# Mutating a minibinder against a bacterial thioesterase domain protein

The target is a bacterial thioesterase domain-containing protein, and the sequence used here may be just one domain of it.

Target sequence: MNTLADQFNARGADALPGHLGLVITHVSPTEVRSELGVKPTTMAPNGFLHAGSVVTLADTSCGYGCVANLPKDATGFTTIELKSNHLGTAREGTIDCVATPVHLGRTTQVWDATVTHRETGKTIALFRCTQMVLYPKA

Starting minibinder, 75 residues: VEEAFDRFARLLEERGASPVIHAMARESFREYFSSPEAGSRAAAYEVLWEMKVHLRLQDPGISVSEFDDVLDELR

In silico complex, binder last:
Amino acid sequence: MNTLADQFNARGADALPGHLGLVITHVSPTEVRSELGVKPTTMAPNGFLHAGSVVTLADTSCGYGCVANLPKDATGFTTIELKSNHLGTAREGTIDCVATPVHLGRTTQVWDATVTHRETGKTIALFRCTQMVLYPKA
Amino acid sequence: VEEAFDRFARLLEERGASPVIHAMARESFREYFSSPEAGSRAAAYEVLWEMKVHLRLQDPGISVSEFDDVLDELR
């Protein structure tokens, strides 16, 4: 049977996450784990991992966590703020992301994500975003 | 715990969940009750939480509000 990770991967397959090869590996009430390969399609022209690829990994993971944790009667979300501090990079291998909720409110959610280079254990980025939760019209 | 799973399953039928959701629920619920964690409220919550998320993604026209009520009884 398909896991939530499988379902999210299928959902993103024809969009940006699938285009970059982003893979969700675990989904639970308290975290989303994911990975992305370091390869020419995720690199910047200077031969290092593109900062946008790192942001896509973290933002997608937080967004799926937000969807999985939407309150009653919510219909979705939109991201109103994100920030990434890029503390490392990579030229090969895999980057791993762990996204965890900071605030699961009725009208907003806040998520943290840490991106780590699998092979060296070094921190690639620290990420936080705020989502506005959407509801049907009254 | 068993009552929560029964209510969840009944809601899936009453709200017209897609066949793939019914198949997932049957397999997940059978696996839970065959496992060492059968009877655990925490484990039951995670199983039903996962099914609710599958439902929201697969059948977005179905409100999950009543399913959340079932989950709340396990917390």

The site takes in the target's N-terminus (M1 to T3), the helix after it (L4, Q7, F8, R11), a strand and its adjoining loop (V27 to P29), and another helix running into a loop (V67 to A74). The binder initially meets it with helices 3 and 4.

None of these binders has been made or tested, so all structures and outcomes are computed predictions.

## Trial 1: M to N at position 24, Q to N at position 58

Problem: What do shorter side chains in binder helices 2 and 3 do?

Solution: Together they are predicted to improve binding, and both are carried forward. Binder position 24 still grazes target M1 and N2 but leaves Q7, while position 58 still brushes Q7. Binder H54 gains a hydrogen bond to the target's N2 backbone. That may help, though neither mutation can be credited alone.

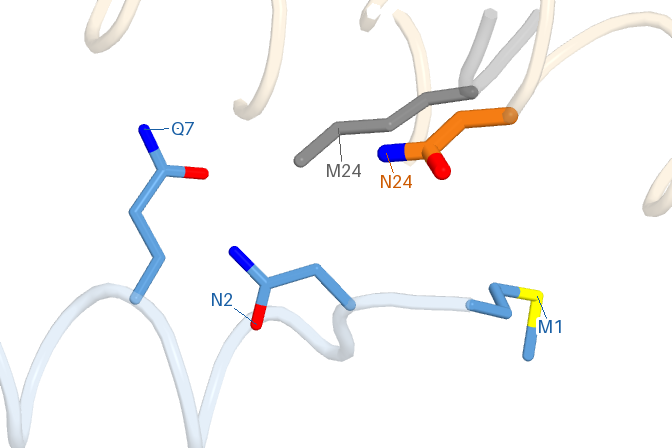
M to N at position 24, with the old side chain gray, the new one orange, and target M1, N2 and Q7 blue. These views use one predicted model apiece and draw its polar contacts as dashes; the text counts only contacts that most of the models share.

## Trial 2: W to F at position 49

Problem: How does a smaller aromatic ring fare in binder helix 3?

Solution: Predicted binding is reduced, so W49 stays. It lies against target L4, V27, S28, P29 and A68, whereas F no longer reaches L4 or V27. The larger ring system probably spans this mostly nonpolar patch better.

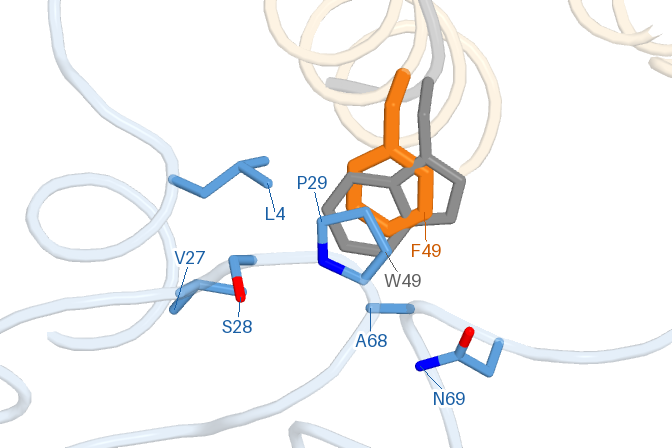
W to F at position 49, among target L4, V27, P29 and A68.

## Trial 3: W to D at position 49

Problem: What about a small acid at the same position?

Solution: D is predicted to impair binding severely and is dropped. The variant cannot be placed reliably on the target, so its contacts are unknown. A short, charged group is presumably ill suited to the greasy surface that binder W49 covers.

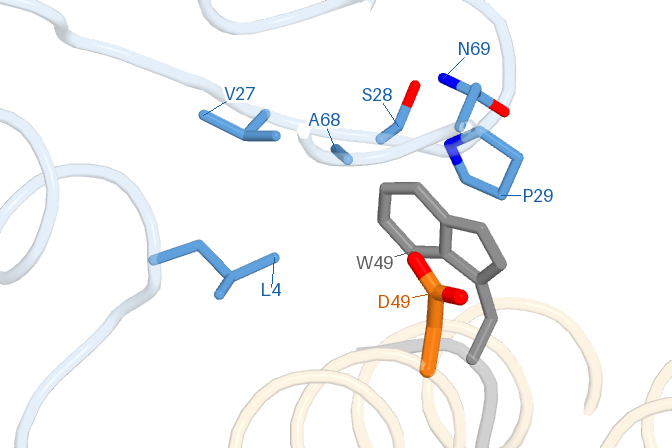
W to D at position 49, overlaid on the earlier pose near target L4, V27, P29 and A68.

## Trial 4: E to D at position 31

Problem: Does the length of this acid in binder helix 2 matter?

Solution: Predicted binding is essentially unchanged, and E31 stays. It only skims target M1, and D makes no lasting contact, as suits a peripheral position. Binder E50 gains a hydrogen bond to the target's L4 backbone without evident benefit.

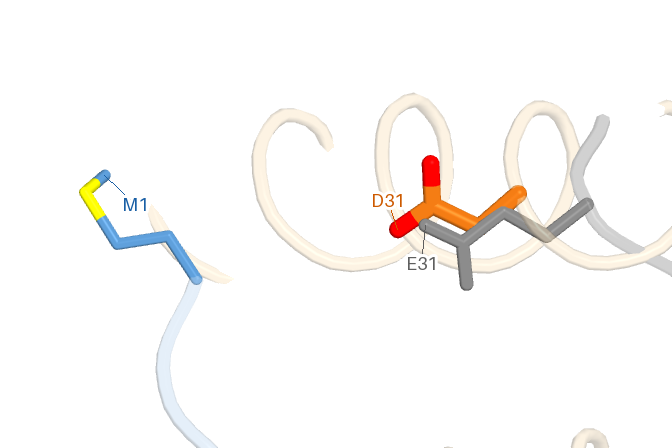
E to D at position 31, near target M1.

## Trial 5: D to E at position 68

Problem: What does a longer acid do in binder helix 4?

Solution: E is expected to enhance affinity and joins the best design so far. Binder D68 rests against target K72, while E68 hardly meets it. Binder V64 now packs against K72, and binder D69 loses its salt bridge there. These mixed changes do not clearly explain the gain.

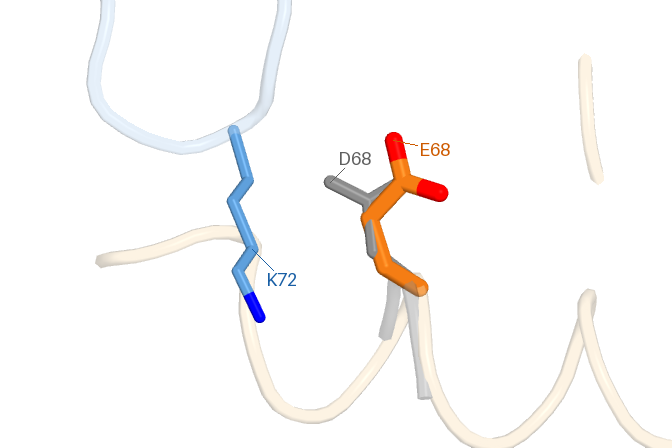
D to E at position 68, beside target K72.

## Trial 6: E to D at position 50

Problem: What follows from shortening this acid in binder helix 3?

Solution: Predicted binding is about the same, so E50 remains. Both side chains lean on target L4, but D lacks the hydrogen bond to its backbone, suggesting that this bond adds little here.

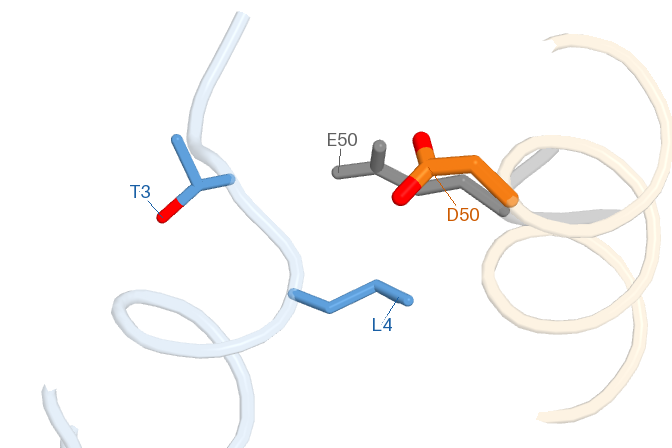
E to D at position 50, by target T3 and L4.

## Trial 7: W to F at position 49

Problem: How does F fare now that the binder carries E68?

Solution: The variant is expected to be a much weaker binder and is set aside. F again keeps target S28, P29 and A68 but gives up L4 and V27, reinforcing the inference that the breadth of W matters.

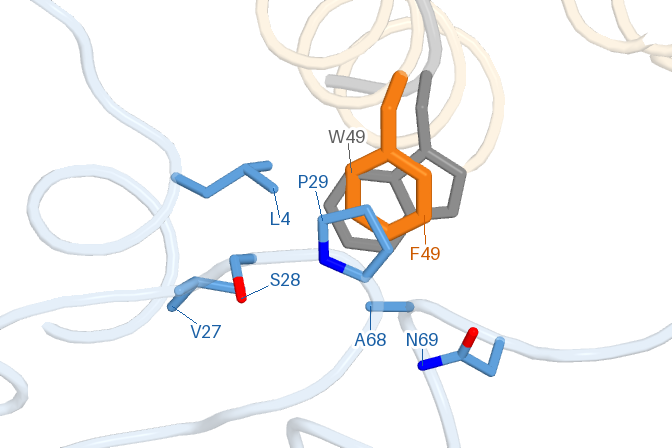
W to F at position 49, facing target L4, V27, S28, P29 and A68.

## Trial 8: H to Q at position 54

Problem: What happens when a flexible amide replaces a ring in binder helix 3?

Solution: Q is predicted to stabilize the complex greatly and is kept. It preserves the hydrogen bond to the target's N2 backbone and the packing with L4 and Q7, while trading contact with T3 for a hydrogen bond to Q7. Binder N24 and Y45 also settle against target N2 and P29, respectively. An amide can both donate and accept hydrogen bonds, which may help it bridge N2 and Q7.

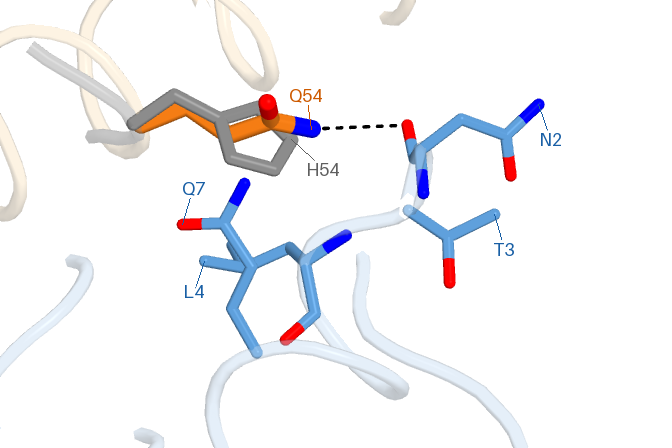
H to Q at position 54, with target N2, T3, L4 and Q7.

## Trial 9: R to V at position 56

Problem: What does swapping a long, basic side chain for a compact, nonpolar one do in binder helix 3?

Solution: Predicted binding is sharply reduced, and R56 stays. It packs against target L70 and hydrogen bonds to the backbone of L70, P71 and A74, while V makes no persistent contact. Exposed loop carbonyls likely favor the reach and hydrogen bond donors of R.

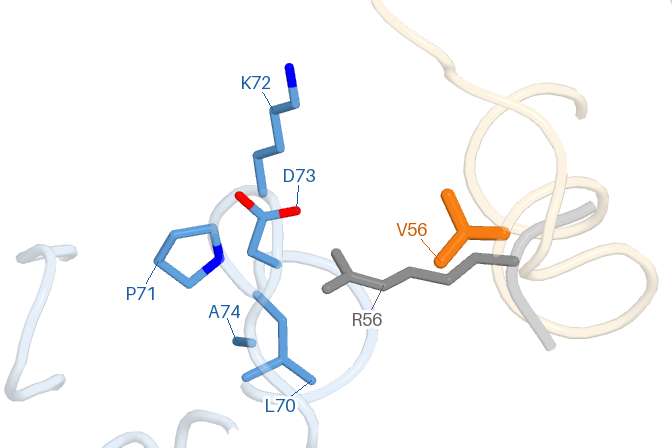
R to V at position 56, alongside target L70 to A74.

## Trial 10: N to M at position 24, R to P at position 41

Problem: What comes of restoring M in binder helix 2 while placing P in helix 3?

Solution: The pair is predicted to impair binding strongly and is discarded. In the best design so far, N24 hydrogen bonds to the target's M1 backbone and packs against N2, but M24 merely grazes N2 and Q7. Binder Y45 loses target P29 and binder R56 its bond to A74, although binder L57 gains target R11. Position 41 has no stable target contact either way, but P could disturb the helix, so the cause is unresolved.

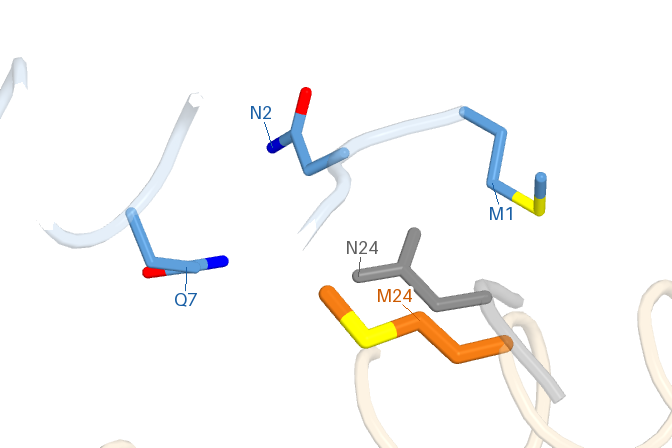
N to M at position 24, near target M1, N2 and Q7.

## Trial 11: N to Q at position 24, L to K at position 57

Problem: How do a longer amide in binder helix 2 and a positive charge in helix 3 combine?

Solution: They are expected to reduce affinity greatly, and neither is kept. Binder position 24 shifts its hydrogen bond from the target's M1 backbone to that of N2. Position 57 trades packing against target F8 for a hydrogen bond to Q7, which loses packing from binder Q54 and a bond from binder N58. K may both uncover F8 and compete for Q7, though its effect is not isolated.

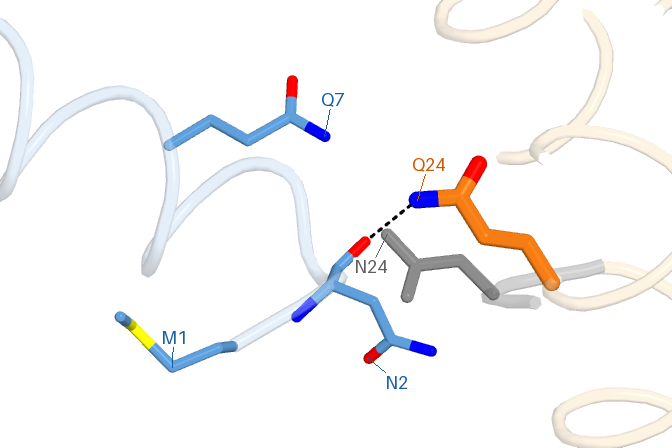
N to Q at position 24, with target M1, N2 and Q7.

## Trial 12: E to T at position 27, Q to N at position 54

Problem: What do smaller polar residues do in binder helices 2 and 3?

Solution: They are predicted to destabilize the complex markedly and are dropped. Binder T27 packs against target M1, where E27 only brushed N2. Binder N54 still bonds to target Q7 but loses the N2 backbone bond and the packing with L4 and Q7. Binder N24 and Y45 also lose packing. N54 may be too short, though T27 could contribute.

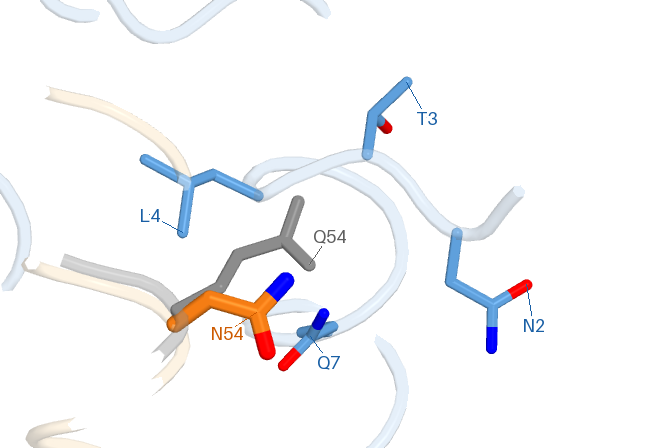
Q to N at position 54, among target N2, T3, L4 and Q7.

## Trial 13: Q to L at position 54

Problem: How does a nonpolar side chain of similar size compare?

Solution: L is expected to give a weaker binder, so Q54 stays. Packing with target L4 and Q7 survives, but the hydrogen bonds to N2 and Q7 vanish. A new bond from binder N24 to the target's N2 backbone apparently does not compensate.

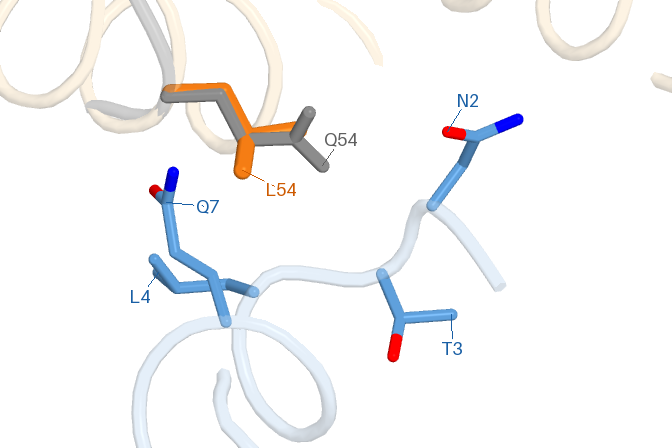
Q to L at position 54, beside target N2, L4 and Q7.

## Trial 14: N to M at position 24, S to D at position 65

Problem: What if M24 comes with an extra acid in binder helix 4?

Solution: Predicted binding is greatly reduced, and both are rejected. Binder D65 packs against target K72 and forms a salt bridge, where S65 scarcely reached it. Binder M24 keeps contact with target N2 but loses the M1 backbone bond. That loss is a plausible cause, but the mutations cannot be separated.

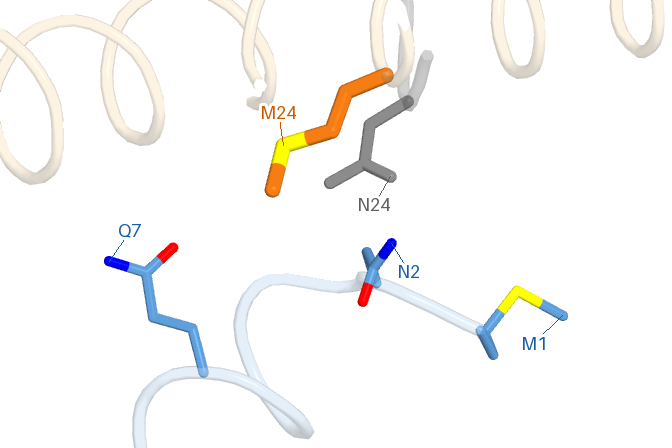
N to M at position 24, by target M1, N2 and Q7.

## Trial 15: Y to V at position 45, V to F at position 53

Problem: What happens when aromatic bulk moves along binder helix 3?

Solution: The pair is predicted to impair binding severely and is not kept. Binder Y45 sits against target P29, and binder V53 against target L4 and A68. The variant has no dependable modelled placement, so crowding by F and lost cover of P29 are only possibilities.

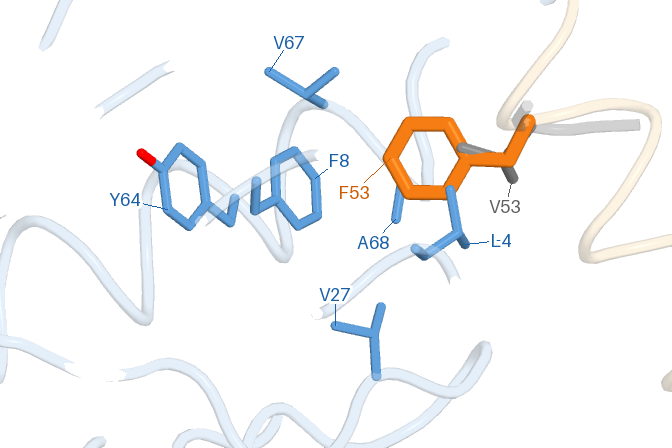
V to F at position 53, among target L4, F8, V27 and A68.

## Trial 16: E to Q at position 50

Problem: What does neutralizing this acid in binder helix 3 do?

Solution: Q is expected to reduce affinity, so E50 stays. Q keeps the packing and backbone bond with target L4 and adds a bond to the V27 backbone, but loses packing with T3. Since D was tolerated, negative charge may matter more here than extra hydrogen bonds.

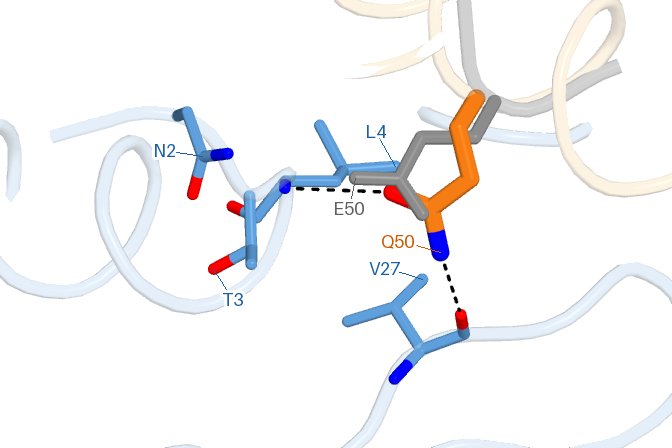
E to Q at position 50, near target T3, L4 and V27.

## Trial 17: E to A at position 68

Problem: How does a small, neutral residue fare here in binder helix 4?

Solution: A is predicted to destabilize the complex substantially, and E68 remains. A packs against target K72, which E hardly touches, and binder L57 and S65 gain contacts with target R11 and D73, respectively. However, binder N24 and Y45 lose their packing. The contacts give no clear explanation, though longer-range attraction between E68 and K72 may matter.

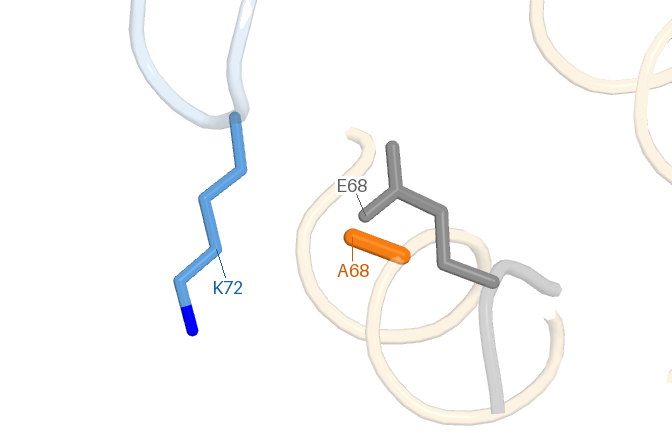
E to A at position 68, next to target K72.

## The final design

The best design overall: VEEAFDRFARLLEERGASPVIHANARESFREYFSSPEAGSRAAAYEVLWEMKVQLRLNDPGISVSEFEDVLDELR

It carries M to N at position 24, H to Q at position 54, Q to N at position 58 and D to E at position 68. It is expected to be a much stronger binder than the start, and its interface is modelled with confidence.

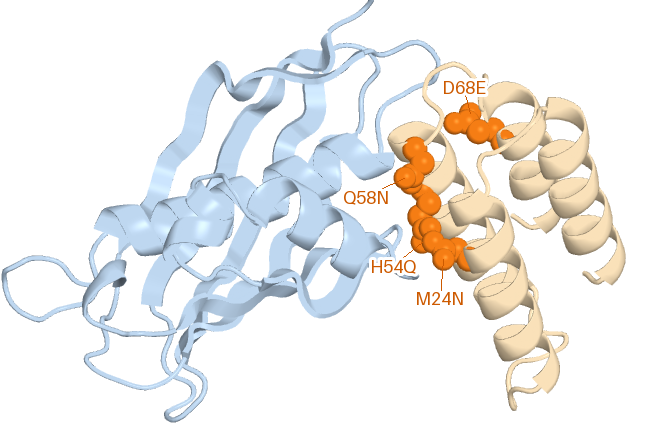
The final complex, with the target pale blue, the binder pale orange and the mutated side chains as orange spheres.

## What this target wants

The predictions favor an interface carried by binder helix 3: a broad aromatic W49 across target L4, V27, P29 and A68, a long amide at Q54 linking target N2 and Q7, and R56 bonding to the target's loop backbone. They also favor an acid at binder position 50 and E at 68. Small amides at binder positions 24 and 58 and packing from Y45, V53 and L57 complete the interface, though these were only changed in pairs.

The predictions argue against shrinking W49 or R56, making Q54 nonpolar, or neutralizing E50 or E68, even when new contacts appear in exchange.